# Fitting a minibinder to an SRPBCC protein

The surface this binder covered had two main parts: a helix bearing leucines and a methionine among charged side chains, and a neighbouring stretch of strands and loops that also mixed nonpolar residues with arginines. It belonged to an SRPBCC family protein from Evansella.

The target sequence, possibly a single domain, was: MMADIHQEIKVDASLNEVYAFLANPENRTELYVNVAEVTKLGEGEGWEKGDRFKEIRDLSNRKVSTDYKIVDLQDNQRVVYESSAAGMKMVYEYFCEEVGEGTRVRFTADIKTTGIRTKLTRPLLIRMLKKEEHDHLINLYDQLTS

The starting minibinder, 80 residues in three helices, was: DEENKEEKFEKKVAYPEELLRELERLERRDDDDDRRRRREDIRRLRKELRKQLEDLAEAMEEEGDDDLSQQIYKATIQLN

Backbone model:
Amino acid sequence: MMADIHQEIKVDASLNEVYAFLANPENRTELYVNVAEVTKLGEGEGWEKGDRFKEIRDLSNRKVSTDYKIVDLQDNQRVVYESSAAGMKMVYEYFCEEVGEGTRVRFTADIKTTGIRTKLTRPLLIRMLKKEEHDHLINLYDQLTS
Amino acid sequence: DEENKEEKFEKKVAYPEELLRELERLERRDDDDDRRRRREDIRRLRKELRKQLEDLAEAMEEEGDDDLSQQIYKATIQLN
């Protein structure tokens, strides 16, 4: 089974550093150009499986808010985030593995749609989003190797 | 009429898809011929595609499909 978007990158940083960066949703402000704010929903400090967060993106004439849930956190191995919206759900997965002195990150994004309009729009969205997801992996590299 | 509305929506998605294909064709690195014109065309297509996607997102919002509207707005990020 193939994901809608599949990207990978090798980062010249340790497995622990890469995983820790990806497992902290607040770092999404460094990965995506227009993410202005990430806020934990609920109580407590730190991040655990089942925690939720809100991501706010600044666009030219509006703010877009998306709620996410941390579906999985496996230390030094796997991070899974899932957005929740009627008719369209994004599932982002990062898999980390040590390669030499660096870390390989395999990223997938799946866009699950229900309803006619979301299904008709899905191919356009997949094509538009591939570049952003490629760029966010480049930003990950830059953040951890500069 | 539901059939008519769905056909109109398919057309509203088809034009942005066409613009994106043309944009992707122009953005491929190619020969040296007329690079200034190519850059101007790319800029024009990016602006037009952004406008079309914003119009589509606004239409979806007016029909109460806020989630789809938000995803379309997020996609316009790639056209900055």
């Amino acid at each position: 089974m193939m994901a809608d978007i599949h990207q990978e990158i090798k980062v010249d940083a340790s497995l622990n550093e890469v995983y820790a960066f990806l497992a902290n949703p607040e770092n999404r402000t460094e990965l995506y150009v227009n993410v202005a704010e990430v806020t934990k929903l609920g109580e407590g400090e730190g991040w655990e499986k089942g925690d939720r967060f809100k991501e706010i993106r600044d666009l030219s004439n509006r703010k877009v808010s998306t709620d996410y849930k941390i579906v999985d956190l496996q230390d030094n191995q796997r991070v899974v985030y899932e957005s929740s919206a009627a008719g369209m759900k994004m599932v982002y997965e990062y898999f980390c593995e040590e390669v030499g002195e660096g870390t390989r990150v395999r990223f997938t994004a799946d866009i699950k749609t229900t309803g006619i309009r979301t299904k008709l729009t899905r191919p356009l969205l997949i094509r538009m989003l591939k570049k952003e997801e490629h760029d966010h992996l480049i930003n990950l590299y830059d953040q951890l190797t500069s | 009429d539901e059939e008519n509305k769905e056909e109109k929506f398919e057309k509203k998605v088809a034009y942005p898809e066409e613009l994106l294909r043309e944009l992707e064709r122009l953005e491929r690195r190619d020969d040296d011929d007329d690079r200034r014109r190519r850059r101007e065309d790319i800029r024009r297509l990016r602006k037009e595609l952004r406008k079309q996607l914003e119009d589509l997102a606004e239409a979806m919002e007016e029909e109460g499909d806020d989630d789809l509207s938000q995803q379309i707005y997020k996609a316009t990020i790639q056209l900055n």

All structures and binding outcomes here were predicted by computer, and none was measured. Each design was made from the best one so far, called the parent. Mutated residues always belong to the binder, and the partners they touch to the target.

## 1. Positions 17, 61 and 76

We begin with leucine in place of Glu17, arginine in place of Glu61 and alanine in place of Thr76. Glu17, in the first helix, had rested against Leu124, Glu61 had formed a salt bridge with Arg62, and Thr76 had no lasting partner.

Computed binding went up sharply, and this design became the parent. Leu17 covered both Pro123 and Leu124, while Arg61 sat near the like charge of Arg62. Replacing a carboxylate with hydrocarbon on a nonpolar patch plausibly helped, although no mutation was tested alone.

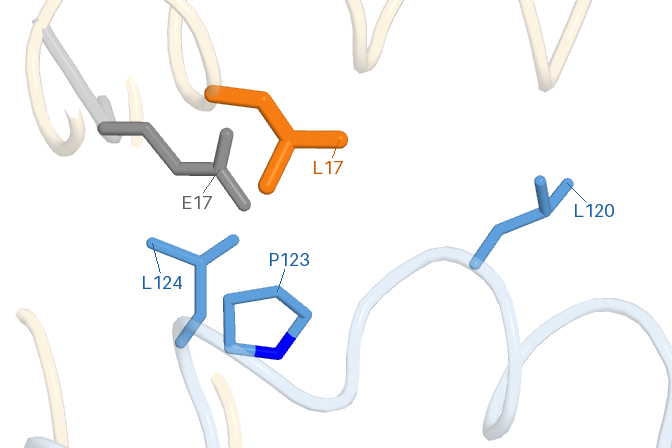
Leucine in place of Glu17 near target Leu120, Pro123 and Leu124, with the old side chain gray, the new one orange and the target's residues blue. Only one of the repeated predictions is pictured each time, with dashes for its possible hydrogen bonds; some don't hold up in repeat predictions, and the text doesn't count them.

## 2. Positions 56, 73 and 74

Next came phenylalanine in place of Leu56, leucine in place of Tyr73 and isoleucine in place of Lys74. Leu56 had made no regular contact. In the third helix, Tyr73 had touched Leu59 and Arg62, while Lys74 had touched Leu59 and Met128, paired with Glu132 and lain near Arg57.

The design ranked lower. Phe56 reached Thr121, Leu73 kept both partners, and Ile74 met Arg57 and Leu59. The binder's Leu68 lost Thr118 and Leu125, so the added ring may have disturbed nearby packing.

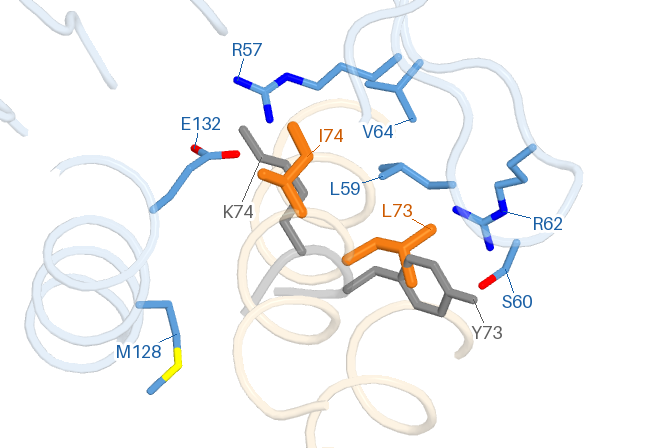
Isoleucine in place of Lys74 and leucine in place of Tyr73, with target Arg57, Leu59, Arg62 and Glu132.

## 3. Positions 27 and 69

This design had glutamine in place of Glu27, which had paired with Arg127, and phenylalanine in place of Ser69, which had hydrogen-bonded to Arg62.

The pair was predicted to be very damaging. Gln27 kept only a hydrogen bond to Arg127, and Phe69 merely leaned on Arg62. Giving up either the salt bridge or the small hydroxyl could have been responsible.

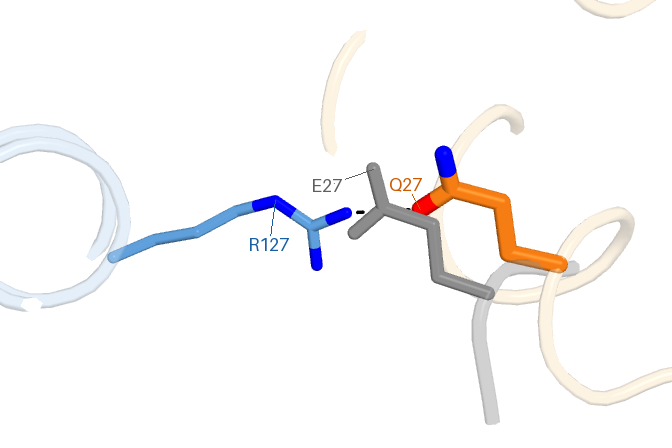
Glutamine in place of Glu27, beside target Arg127.

## 4. Positions 27 and 65

Here we had lysine in place of Glu27 and glutamate in place of Asp65, a loop residue. The original acids had formed salt bridges with Arg127 and Arg117, respectively.

Computed binding went down steeply. Lys27 faced the positive Arg127 and Lys131, and Glu65 only grazed Arg117. Both replacements of Glu27 had now accompanied large losses, suggesting that its negative charge mattered, though neither came alone.

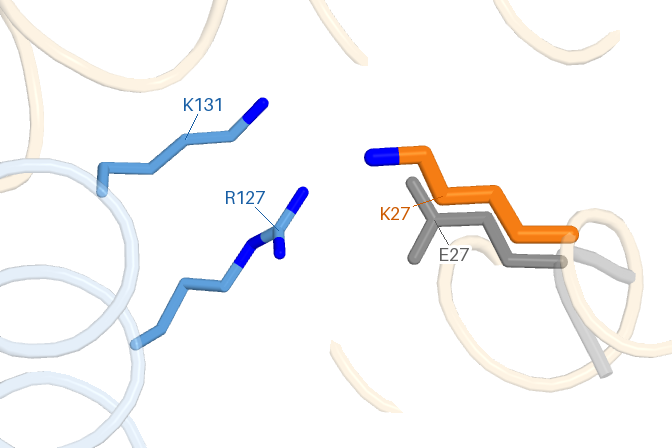
Lysine in place of Glu27, with target Arg127 and Lys131.

## 5. Positions 5, 6 and 20

The first helix received alanine in place of Lys5, aspartate in place of Glu6 and isoleucine in place of Leu20. Lys5 had brushed Arg117, Glu6 had paired with it, and Leu20 had lain across Pro123, Leu124 and Arg127.

This ranked worse than the parent. Asp6 preserved the salt bridge, but Ile20 lost Pro123, and the binder's Leu17 and Glu24 lost Leu124 and Arg127, respectively. Isoleucine branches nearer the backbone and perhaps fitted this patch less well.

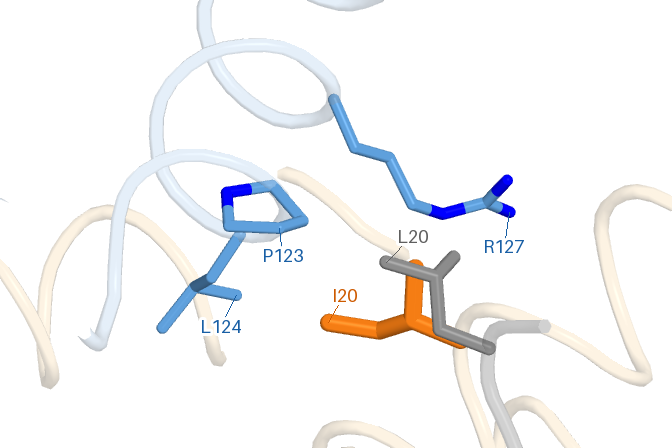
Isoleucine in place of Leu20, with target Pro123, Leu124 and Arg127.

## 6. Positions 9, 70 and 78

Now consider methionine in place of Phe9, isoleucine in place of Gln70 and tryptophan in place of Gln78. Phe9 had spanned Arg117, Leu120 and Thr121, Gln70 had touched Val64, and Gln78 had met Met128 and Lys131.

The design ranked far lower. Ile70 and Trp78 kept those partners, but Met9 lost Thr121, and the salt bridges from the binder's Glu6 and Lys74 disappeared. Removing the broad aromatic ring was one plausible cause.

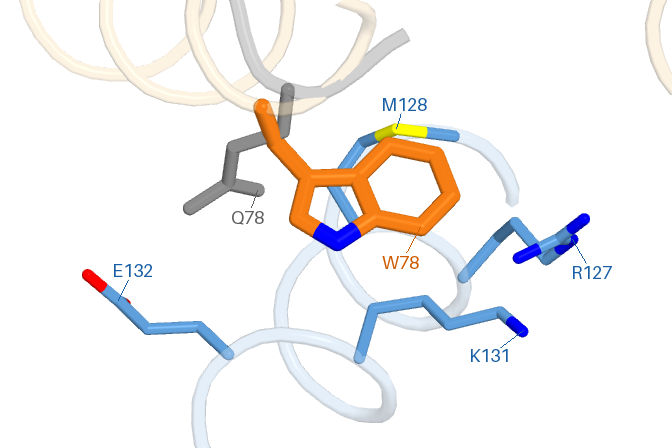
Tryptophan in place of Gln78, with target Arg127, Met128, Lys131 and Glu132.

## 7. Positions 65 and 68

The mutations here were leucine in place of Asp65 and alanine in place of Leu68. Asp65 had paired with Arg117, and Leu68 had nestled among Arg117, Thr118 and Leu125.

The result was predicted to bind more weakly. Leu65 touched Arg117 without balancing its charge, and Ala68 reached only Met88. The cost probably came from the missing salt bridge, the reduced nonpolar bulk, or both.

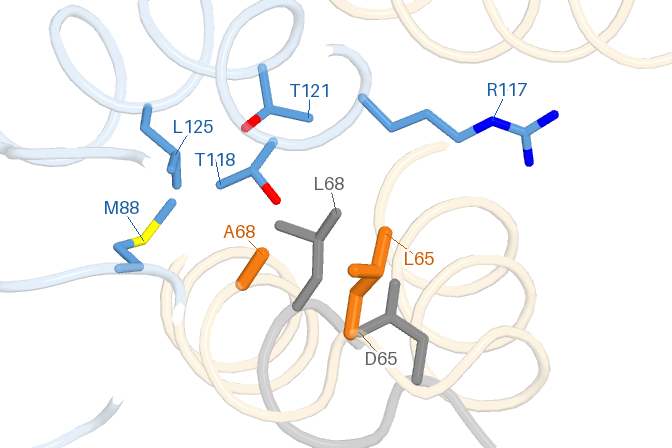
Alanine in place of Leu68 and leucine in place of Asp65, with target Met88, Arg117, Thr118 and Leu125.

## 8. Positions 70 and 74

This design carried aspartate in place of Gln70 and isoleucine in place of Lys74. Gln70 had touched Val64. Lys74 had lain on Leu59 and Met128, between the opposite charge of Glu132 and the like charge of Arg57.

It ranked higher and became the new parent. Asp70 kept Val64 and added a salt bridge to Arg62, while Ile74 fitted against Arg57, Leu59, Met128 and Glu132. Both mutations plausibly suited this arginine-rich area by making the binder less positive. Ile74 had also appeared in the lower-ranked second design, so it did not guarantee a gain.

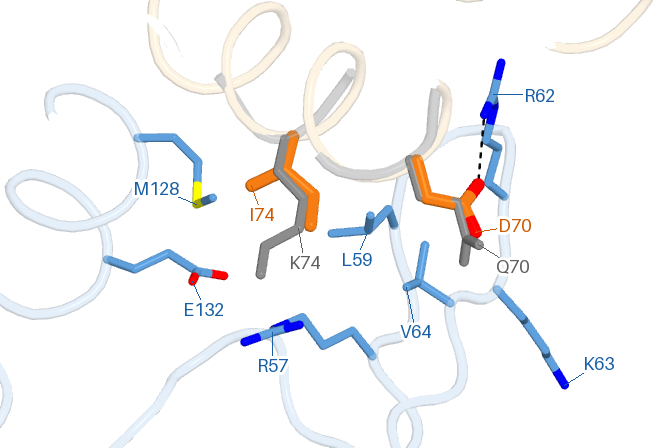
Isoleucine in place of Lys74 and aspartate in place of Gln70, with target Arg57, Leu59, Arg62, Val64, Met128 and Glu132.

## 9. Positions 6, 16 and 78

Then came leucine in place of Glu6, glutamine in place of Pro16 and alanine in place of Gln78. Glu6 had touched Ile116 and paired with Arg117, and Pro16 had no consistent partner. Gln78 had contacted Met128 and Lys131, hydrogen-bonding to the methionine's backbone.

Computed binding went down. Leu6 lay on Ile116 and Leu120, Gln16 reached Leu124, and Ala78 fell out of contact. The new packing apparently did not repay the lost polar interactions.

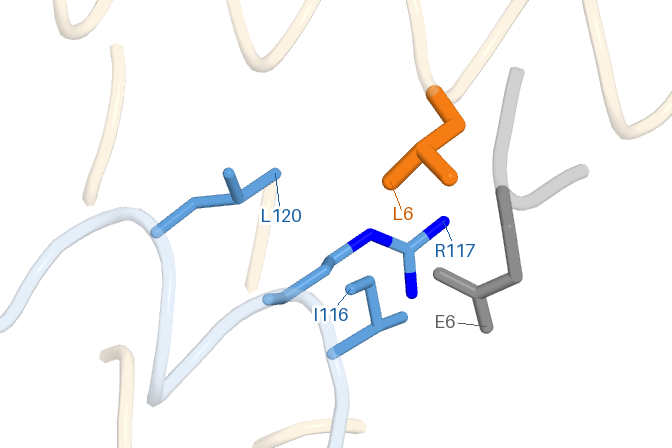
Leucine in place of Glu6, with target Ile116, Arg117 and Leu120.

## 10. Positions 9 and 65

Take isoleucine in place of Phe9 and methionine in place of Asp65. The ring had covered Arg117, Leu120 and Thr121, and the acid had paired with Arg117.

This combination was predicted to be severely damaging. Both new side chains touched only Arg117, which also lost its salt bridge from the binder's Glu6. Every design altering either position ranked lower, consistent with this arginine favouring a ring alongside it and acids around its tip.

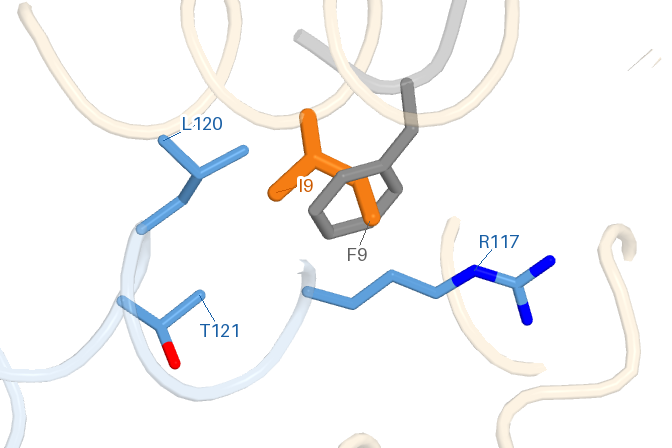
Isoleucine in place of Phe9, with target Arg117, Leu120 and Thr121.

## 11. Positions 47, 67 and 73

Here there was arginine in place of Lys47, glutamate in place of Asp67 and leucine in place of Tyr73. Lys47 had no regular partner. Asp67 had touched Ala85 and Ala86, hydrogen-bonding to the latter's backbone. Tyr73 had touched Leu59 and Arg62 and bonded to the backbone of Asn61.

The design ranked worse. Glu67 kept its hydrogen bond but lost Ala85, Leu73 retained only Leu59, and Arg47 stayed uninvolved. Leucine's lack of a ring and hydroxyl offered a likely explanation.

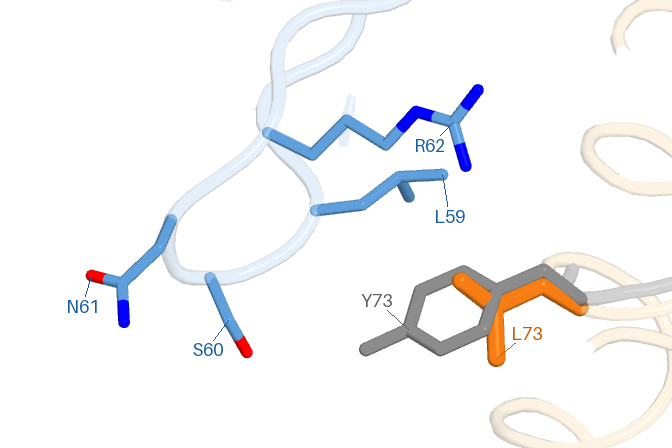
Leucine in place of Tyr73, with target Leu59, Ser60, Asn61 and Arg62.

## 12. Positions 21 and 67

Glutamate in place of Asp67, the neighbour of Ala85 and Ala86, returned with aspartate in place of Arg21, which had made no lasting contact.

Predicted binding was weaker. Glu67 again held only Ala86. Asp21 gained a salt bridge to Arg127, but the binder's Glu27 lost its own, and its Leu20 left Pro123 and Leu124. The new pairing may have come at the expense of better ones.

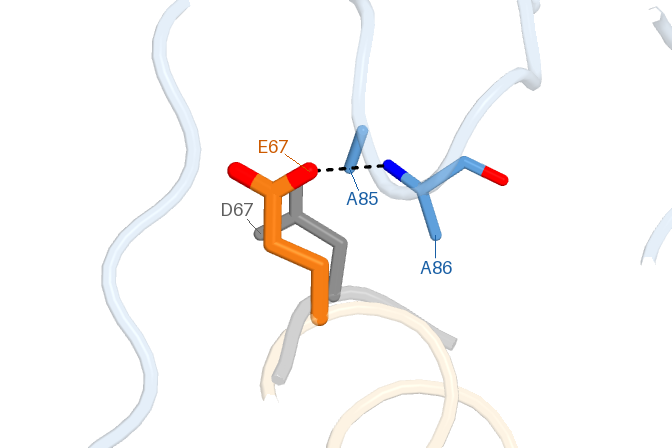
Glutamate in place of Asp67, with target Ala85 and Ala86.

## 13. Positions 10 and 16

This design put alanine in place of Glu10, which had rested on Leu120, and glutamine in place of Pro16, which had lacked a stable partner.

It ranked lower. Ala10 scarcely reached Leu120, and Gln16 met Leu124. As in the ninth design, the binder's Leu20 lost Pro123 and its Glu27 lost Arg127, hinting that replacing the proline unsettled the first helix.

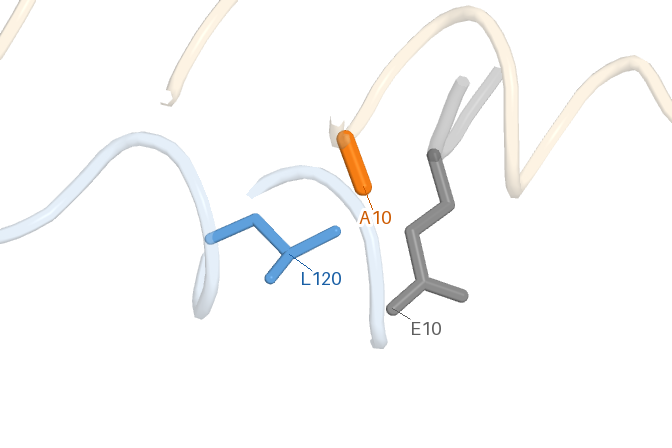
Alanine in place of Glu10, beside target Leu120.

## 14. Positions 40 and 67

Arginine in place of Glu40 accompanied glutamate in place of Asp67. Glu40 had not regularly touched the target, whereas Asp67 had sat against Ala85 and Ala86.

The mutations were predicted to be tolerated, with essentially no change, and the parent stayed. Arg40 found no partner, and Glu67 kept the backbone bond to Ala86. This suggested that the other mutations had caused the losses in designs 11 and 12.

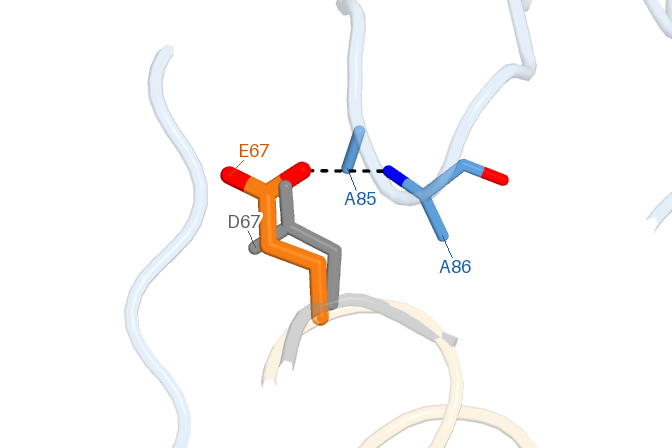
Glutamate in place of Asp67, next to target Ala85 and Ala86.

## 15. Positions 56 and 67

Phenylalanine in place of Leu56, previously without a firm contact, was combined with glutamate in place of Asp67, the partner of Ala85 and Ala86.

Computed binding went down. Glu67 kept those contacts, and Phe56 reached Thr121, but the binder's Leu68 lost Thr118 and Leu125, just as in the second design. Since Glu67 had been tolerated, crowding by the ring was the likelier cause.

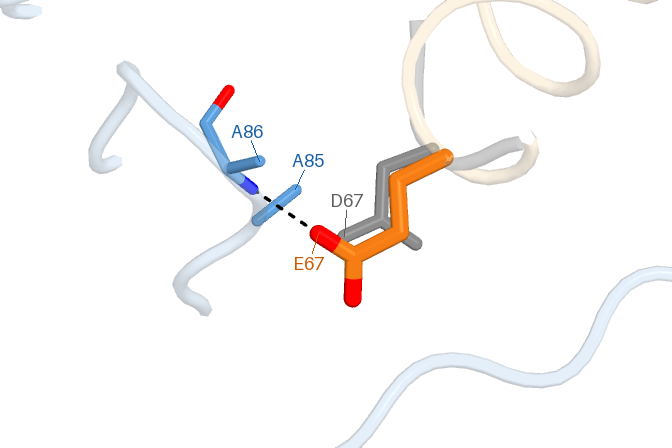
Target Ala85 and Ala86 beside glutamate in place of the binder's Asp67.

## 16. Positions 10, 58 and 61

Next were alanine in place of Glu10, arginine in place of Glu58 and leucine in place of Arg61. Glu10 had touched Leu120, Glu58 had skimmed Arg62, and Arg61 had lain against that same arginine.

The design ranked about level with the parent and was not carried forward. Ala10 and Leu61 made only glancing contacts, and Arg58 had no steady one. These positions apparently contributed little, which pointed toward Gln16 as the trouble in design 13.

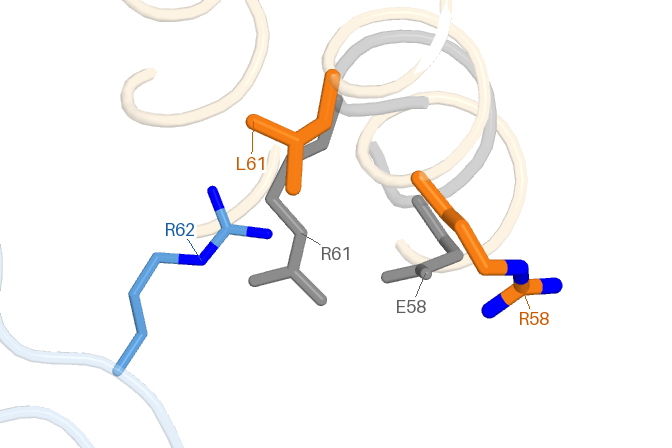
Leucine in place of Arg61 and arginine in place of Glu58, with target Arg62.

## 17. Positions 17, 57 and 61

This design had glutamine in place of Leu17, leucine in place of Ala57 and glutamate in place of Arg61. Leu17 had covered Pro123 and Leu124, Ala57 had grazed Arg62, and Arg61 had pressed against it.

It was predicted to bind much more weakly. Gln17 traded its packing for a hydrogen bond to the backbone of Leu120, Leu57 stayed marginal, and Glu61 regained its salt bridge. Because position 61 had tolerated leucine, losing Leu17 seemed the main cause, echoing the first design, though it was not isolated.

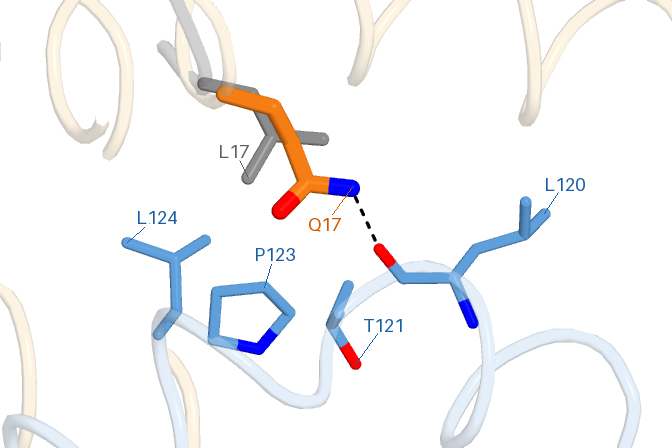
Glutamine in place of Leu17, with target Leu120, Thr121, Pro123 and Leu124.

## 18. Positions 70, 77 and 79

The third helix received valine in place of Asp70, leucine in place of Ile77 and isoleucine in place of Leu79. Asp70 had paired with Arg62 and touched Val64, Ile77 had met Leu59, and Leu79 had brushed Arg127.

This ranked worse. Val70 kept only Val64, Leu77 lost Leu59, and Ile79 remained peripheral. The binder's Ser69 and Tyr73 each lost a hydrogen bond, so the aspartate may have supported a small polar network.

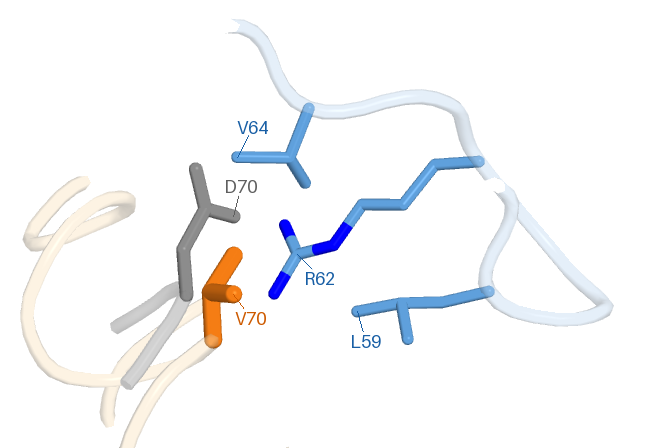
Valine in place of Asp70, with target Leu59, Arg62 and Val64.

## What the predictions favoured

The best design was the eighth, which ranked far higher than the start. It carried leucine in place of Glu17, arginine in place of Glu61, aspartate in place of Gln70, isoleucine in place of Lys74 and alanine in place of Thr76.

Its sequence was: DEENKEEKFEKKVAYPLELLRELERLERRDDDDDRRRRREDIRRLRKELRKQLEDLAEAMREEGDDDLSDQIYIAAIQLN

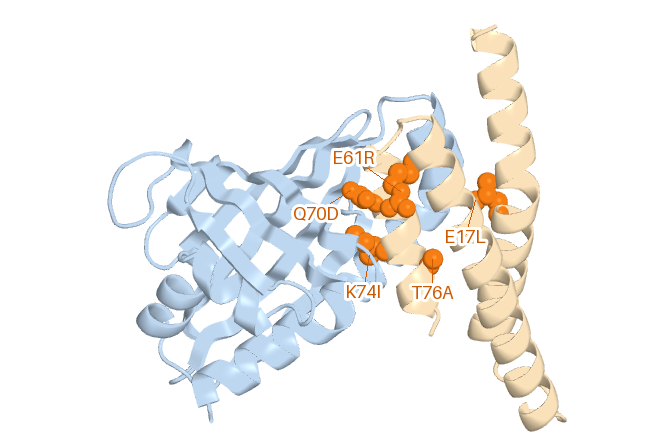
The whole final complex, with the target pale blue, the binder pale orange and side chains that differ from the start as orange spheres.

Since mutations came in groups, the lessons for single positions remain inferences. Along the target's helix, the predictions favoured substantial nonpolar side chains from the binder: an aromatic ring at 9 and leucines at 17, 20 and 68. Around them they favoured acids facing the target's arginines, with Glu6 and Asp65 at Arg117, Glu24 and Glu27 at Arg127, and Asp70 at Arg62. The binder's third helix did best with a small hydrogen-bonding serine at 69, tyrosine at 73, isoleucines at 74 and 77, and glutamine at 78.

Binder positions 10, 40, 58, 61 and 67 each tolerated a substitution. The predictions argued against a bulky ring at 56, a positive charge at 27, glutamine at 16 and polar residues at 17, and against gaining a salt bridge at the price of packing on the target's Pro123 and Leu124.